# Designing a minibinder against a mannitol dehydrogenase domain protein

The target is a mannitol dehydrogenase N-terminal domain-containing protein from Bacteroidota.

Target sequence: MSEFHPKIVIFGAGKIGRSFIGQLFSSGGFQVIFVDIFEPIISELNRKKGYKVIVKSDHISEIIEITNVRGY

Starting binder: HSRFRLERVRSEEIVRLLRSALPFLRRSSSSLLRRLAQRRYRIESMWALTEGGRVVAALIRVRDEDGGLVPFAFSRAAMEALRRLQ

Folding the sequences together gives this model.
Amino acid sequence: MSEFHPKIVIFGAGKIGRSFIGQLFSSGGFQVIFVDIFEPIISELNRKKGYKVIVKSDHISEIIEITNVRGY
Amino acid sequence: HSRFRLERVRSEEIVRLLRSALPFLRRSSSSLLRRLAQRRYRIESMWALTEGGRVVAALIRVRDEDGGLVPFAFSRAAMEALRRLQ
Repeated sequence: MSEFHPKIVIFGAGKIGRSFIGQLFSSGGFQVIFVDIFEPIISELNRKKGYKVIVKSDHISEIIEITNVRGY
Repeated sequence: HSRFRLERVRSEEIVRLLRSALPFLRRSSSSLLRRLAQRRYRIESMWALTEGGRVVAALIRVRDEDGGLVPFAFSRAAMEALRRLQ
């Protein structure tokens, strides 16, 4: 049976793309695919096989790791 | 601190963003992205993401010819860049 995984394509691997859109869709089971040919973060994201999102509140910091991700 | 809102919209601009982006995917070194750009899509919904009243991203949910959901998202910087191609 061929594997079917939902995918989201995000143009722009900056803060909003990673910290909100990428996190939201990754938590929903989507593979996150970033497209940004001028941003060095794409190379680092692929090398590390993911990225971290730091969620801060008034007195707690939480780290969420996003690993189902590719950049191009 | 800033608050995010995601609001459903009807926007010809968001449709144009997707259309401007597809040729870029057609030329990608990724066979996955090239195949995504070759599929036929039906628009399901469009959304604007705002932070403190400022649009910071757009999303467009489409369905491919197999009925699969394929969301595309554009950061503000990507929207600005794609607009210059129009």

All structures here are computed, and each verdict on binding is a prediction from a modeled interface score, not a measurement.

1. The starting binder is the first reference, the design to beat. S75H replaces a serine in its fourth strand that hydrogen-bonds to the backbone of target Phe11. The variant is far inferior by the score. It has no reliable pose, possibly because histidine is too bulky to sit so near the target backbone.

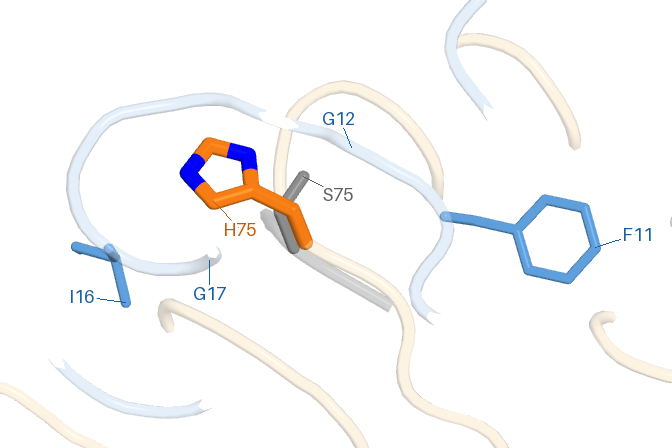
S75H beside target Phe11 and Gly12, with the old side chain gray, the new one orange and target residues blue. These views use one predicted model apiece and draw its polar contacts as dashes; a bond that most other predictions lack is treated as absent in the text.

2. This step combines F24M, L32V, A73M and A78P. On the target, Ile37 meets binder Phe24, Lys7 and Ile33 meet Leu32, and Phe11 meets Ala78. Binder Ala73 pairs its backbone with target Val9 and Phe11 and touches Ile10 and Ile21. By the score, the combination is inferior. No dependable pose emerges, and no single substitution can be blamed.

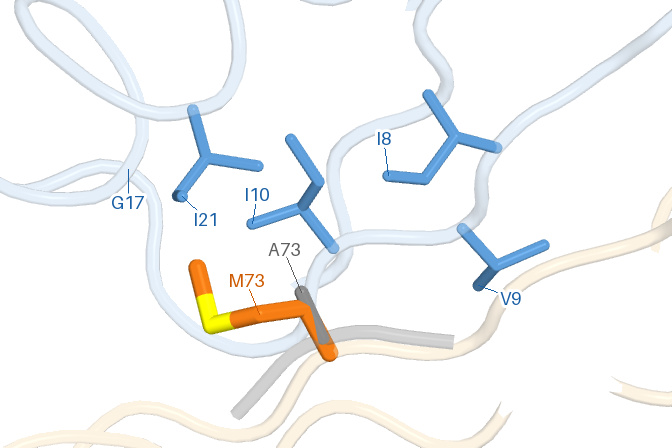
A73M among target Ile8, Val9, Ile10 and Ile21.

3. L33I alters a leucine in the binder's second helix that rests against target Tyr72. The result is inferior by the score. Isoleucine keeps that contact and adds target Ile33, which binder Leu32 stops touching. Its branching near the backbone may suit the helix less well.

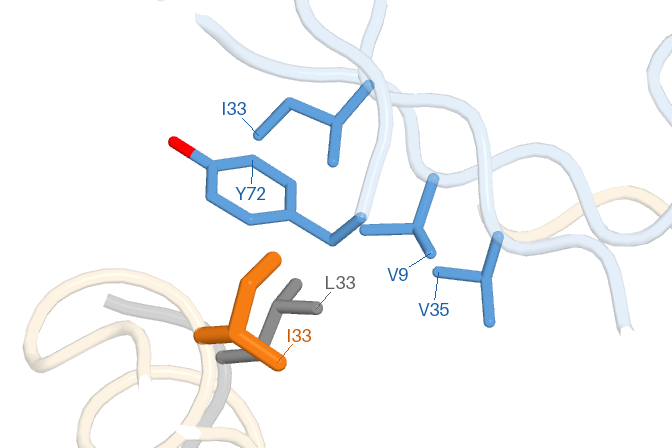
L33I with target Ile33, Val35 and Tyr72.

4. A73V changes only the fourth-strand alanine facing target Ile10 and Ile21. Valine is inferior by the score. The binder cannot be placed with confidence, suggesting that the paired strands leave little room for two extra methyl groups.

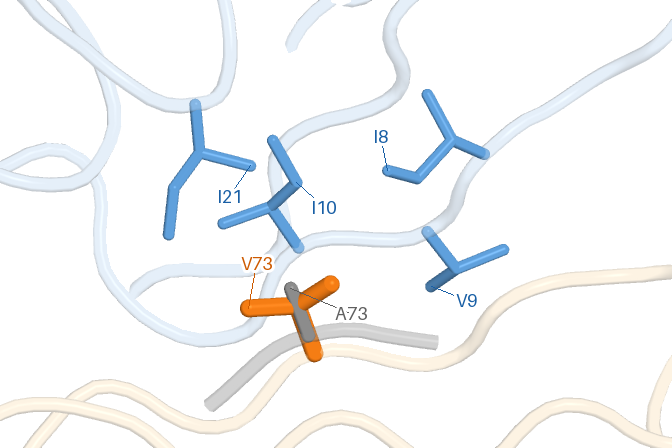
A73V facing target Ile10 and Ile21.

5. A21D, V70P, F72I and A78V come together. Both alanines touch target Phe11, while binder Phe72 contacts target Val9 and binder Val70 grazes target Lys7. This set is far inferior by the score, and its pose is uncertain. A charge beside an aromatic ring or a proline in the pairing strand could be responsible, but neither is tested alone.

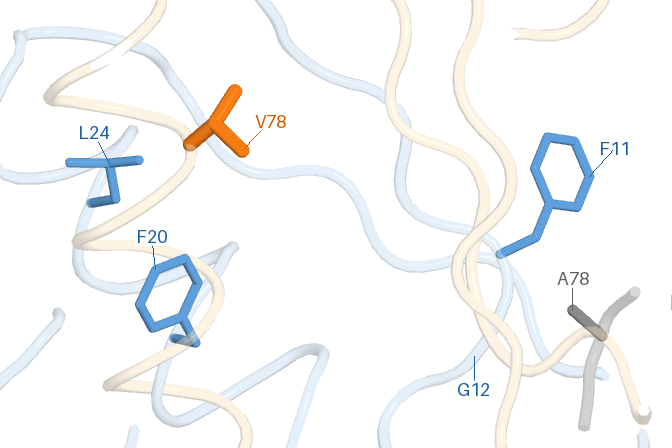
A78V near target Phe11 and Gly12, with the variant overlaid on the earlier pose.

6. A21P puts proline in the binder's first helix, where alanine touches target Phe11. It is inferior by the score. Proline keeps the contact, but the binder shifts and its Ser75 loses a hydrogen bond to the Phe11 backbone. Distortion of the helix is a plausible cause.

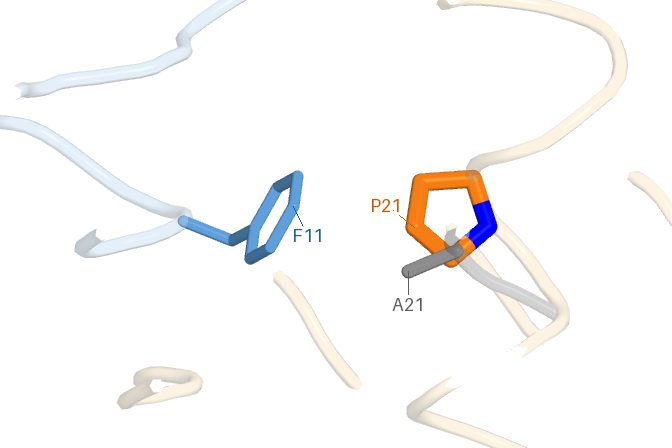
A21P against target Phe11.

7. V70L lengthens a fourth-strand residue that only brushes target Lys7. The score is about level, so the reference stays. Leucine packs against that lysine, but the pose moves and binder Leu32 loses target Ile33, perhaps canceling the gain.

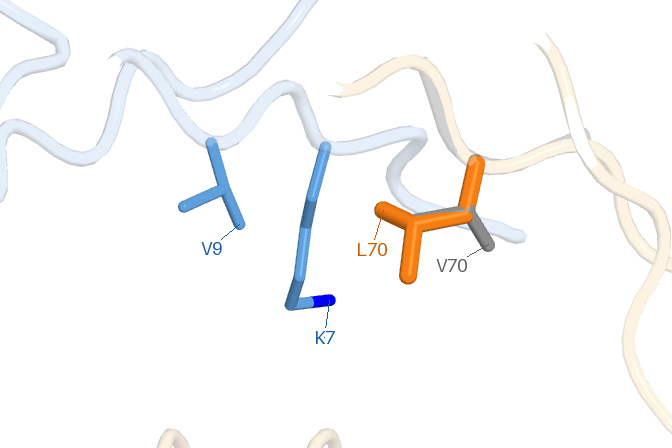
V70L beside target Lys7 and Val9.

8. This step makes A21G, L49K, L59D and A73S, whose original residues touch target Phe11, Phe20, Phe25 and the Ile10/Ile21 pair, respectively. The variant is far inferior by the score. No trustworthy pose results. Placing charged or polar groups against this nonpolar surface is probably costly, though the individual effects cannot be separated.

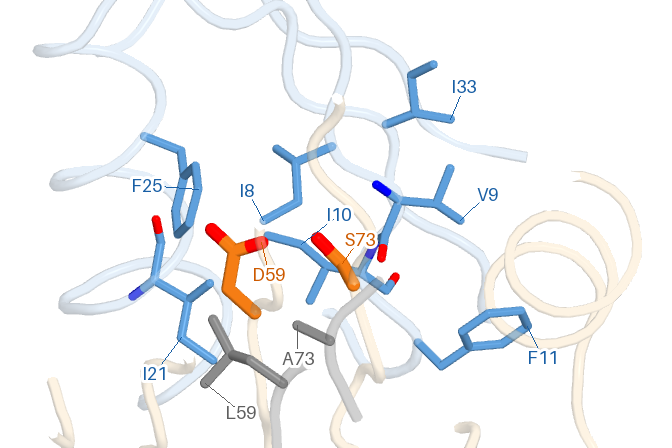
A73S and L59D near target Ile10, Ile21 and Phe25, with the variant overlaid on the earlier pose.

9. A73I returns to the alanine whose backbone pairs with target Val9 and Phe11. By the score, isoleucine is far inferior. As with valine, the binder finds no convincing placement, so hydrophobic character apparently cannot make up for a poor fit.

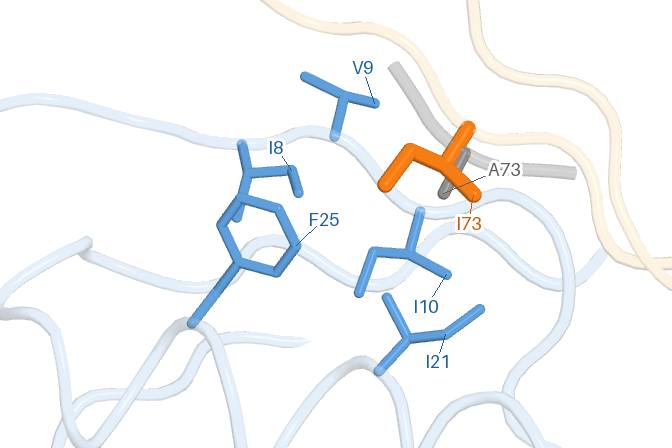
A73I among target Ile8, Ile10, Ile21 and Phe25.

10. A57F enlarges a third-strand alanine that scarcely reaches target Ile16 and Ile21. The variant is superior by the score and becomes the reference. The ring packs against target Ile10, Ile16, Gly17 and Ile21, probably filling nonpolar space that alanine leaves empty. Binder Ala73 gives up target Ile21, while binder Phe24 and Leu33 gain target Phe11 and Val9, respectively.

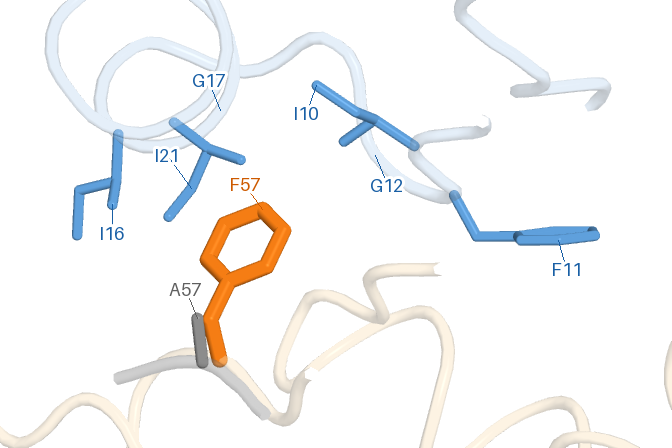
A57F with target Ile10, Ile16, Gly17 and Ile21.

11. With A57F in place, L32Y replaces a second-helix leucine lying against target Lys7 and Ile33. The score hardly changes, and leucine is retained. Tyrosine touches the same partners while contacts elsewhere come and go, so its ring and hydroxyl seem to add little.

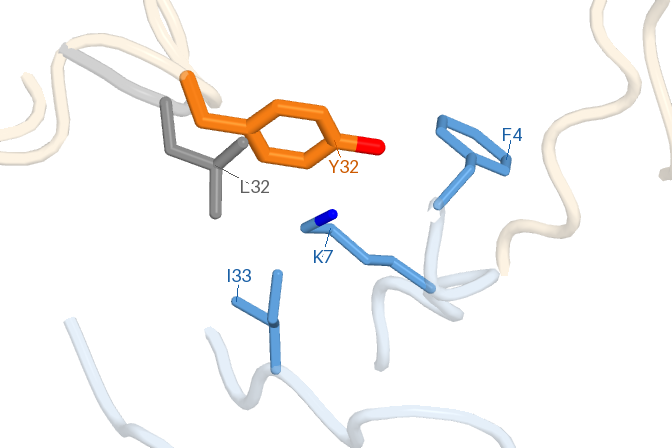
L32Y near target Phe4, Lys7 and Ile33.

12. A73N introduces an amide where alanine touches target Ile10 and pairs with Val9 and Phe11. The design is far inferior by the score. Its pose is unresolved; asparagine likely crowds the site and buries polar atoms without partners.

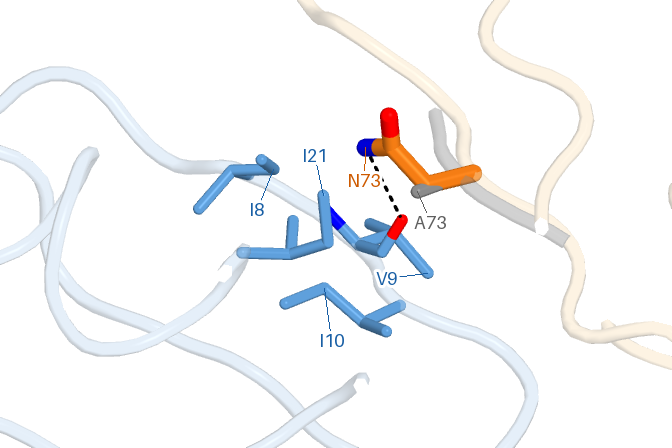
A73N facing target Ile8, Ile10 and Ile21.

13. P71V replaces a fourth-strand proline that touches target Ile8, Phe25 and Phe30 and shares a backbone hydrogen bond with Val9. Valine is superior by the score and joins A57F in the reference. It keeps those contacts and adds a backbone hydrogen bond with target Lys7. Unlike proline, valine has a backbone NH to donate, which probably extends the strand pairing. Binder Ser30 also gains a hydrogen bond to target Tyr72.

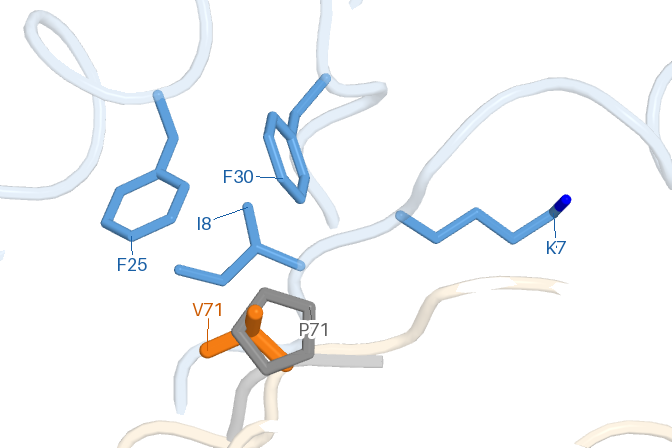
P71V with target Lys7, Ile8, Phe25 and Phe30.

14. L6F, L17T, A48S and G68M are made together. Binder Gly68 grazes target Glu3, and the other three have no lasting target contact. The set is superior by the score, and all four carry forward. Binder Phe6 now meets target Phe20 and Leu24, and binder Met68 meets target Phe4 and Lys7, while Thr17 and Ser48 of the binder still lack steady partners. The pose shifts, bringing binder Ala77 against target Phe38 and breaking binder Ser30's hydrogen bond. Broader nonpolar packing is a likely explanation, but no substitution is isolated.

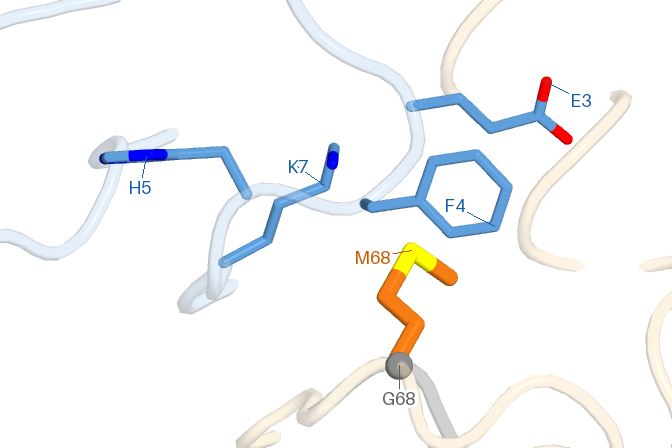
G68M near target Glu3, Phe4 and Lys7, with the old binder overlaid on the new pose.

15. S30V changes a loop serine in faint contact with target Val55. The two designs are comparable by the score, so serine stays. Valine reaches target Ile64, but binder Leu32, Leu33 and Ala73 each lose packing, which may offset it.

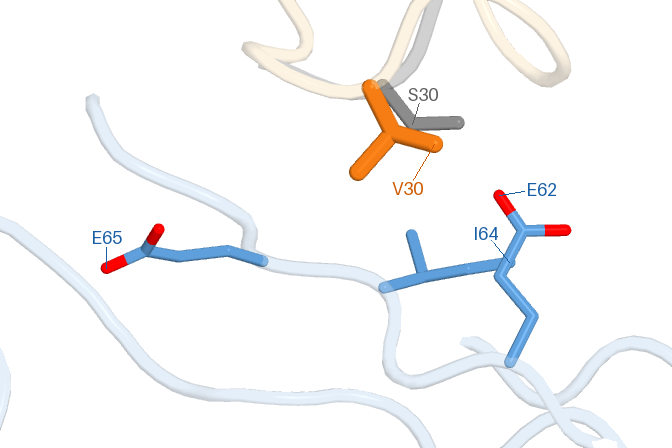
S30V near target Glu62, Ile64 and Glu65, with the old binder overlaid on the new pose.

16. F4I, V9I, V71M and A78M arrive together. Binder Phe4 touches target Ile16 and Phe20, binder Val71 touches target Ile8 and Phe30, and binder Ala78 touches target Phe11; binder Val9 has no steady partner. The result is inferior by the score. In the shifted pose, the new Met71 keeps the backbone pairing and adds target Phe25, but the new Ile4 misses target Ile16. Binder Asp66 and Ala77 lose contacts too. These losses may outweigh the gains, though the cause cannot be assigned to one substitution.

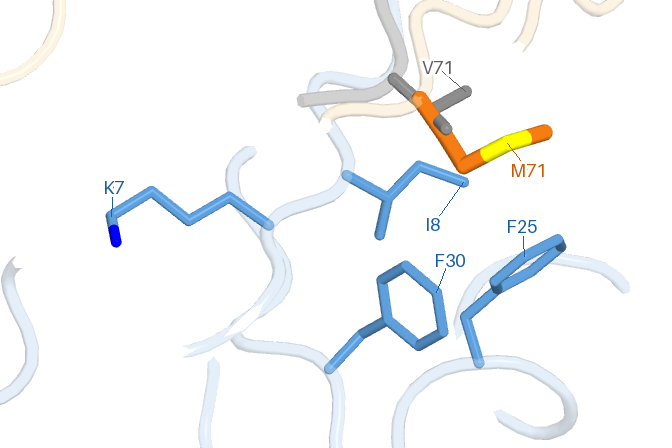
V71M among target Ile8, Phe25 and Phe30.

17. A78Y enlarges a third-helix alanine resting on target Phe11. It is roughly equal by the score and is not kept. Tyrosine retains Phe11, adds target Gly12 and Asp36, and hydrogen-bonds to the backbone of target Ile37, while binder Ala73 loses target Ile8. The contacts do not clearly explain the lack of benefit.

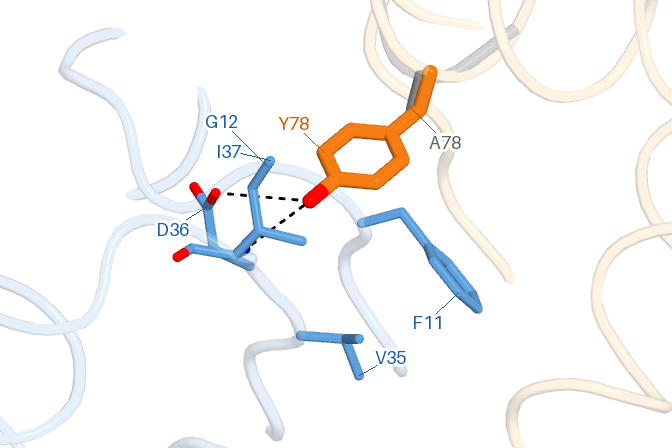
A78Y near target Phe11, Asp36 and Ile37, with the old binder overlaid on the new pose.

The best design is the reference from step 14, carrying L6F, L17T, A48S, A57F, G68M and P71V. It is far superior to the start by the score, and its interface is predicted with confidence.

Final binder: HSRFRFERVRSEEIVRTLRSALPFLRRSSSSLLRRLAQRRYRIESMWSLTEGGRVVFALIRVRDEDGMLVVFAFSRAAMEALRRLQ

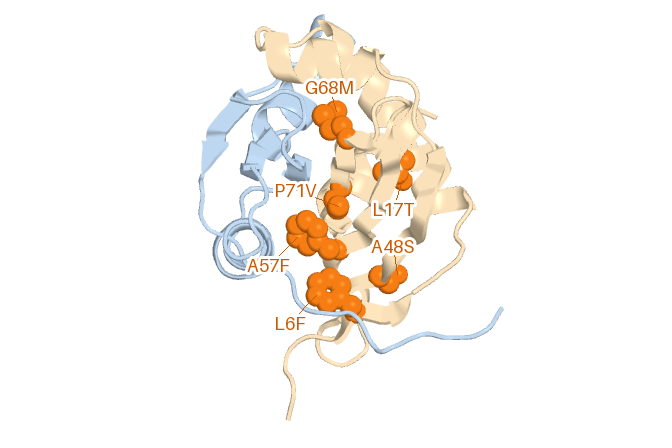
The final complex, with the target pale blue, the binder pale orange and side chains that differ from the start as orange spheres.

The predictions favor a binder whose fourth strand pairs with the backbone of target Lys7, Val9 and Phe11, through binder positions 69, 71, 73 and 75. Along that strand, valine is preferred to proline at 71, and serine to histidine at 75. Position 73 appears to need a very small side chain, since alanine outranks valine, isoleucine and asparagine.

Around the strand, the predictions favor nonpolar packing. The clearest case is an aromatic ring at binder position 57, against target Ile10, Ile16 and Ile21. Binder Phe4, Phe6 and Leu49 cover target Phe20, and binder Met68 reaches target Phe4, though their separate contributions are untested. Binder Ala21, Leu25, Phe74 and Ala78 surround target Phe11.

The binder changes to avoid are bulk at 73 or 75, proline at 21, isoleucine at 33 and, more tentatively, charges facing the nonpolar surface. The larger side chains tried singly at 30, 32, 70 and 78 bring no clear predicted gain in binding, even when they add contacts.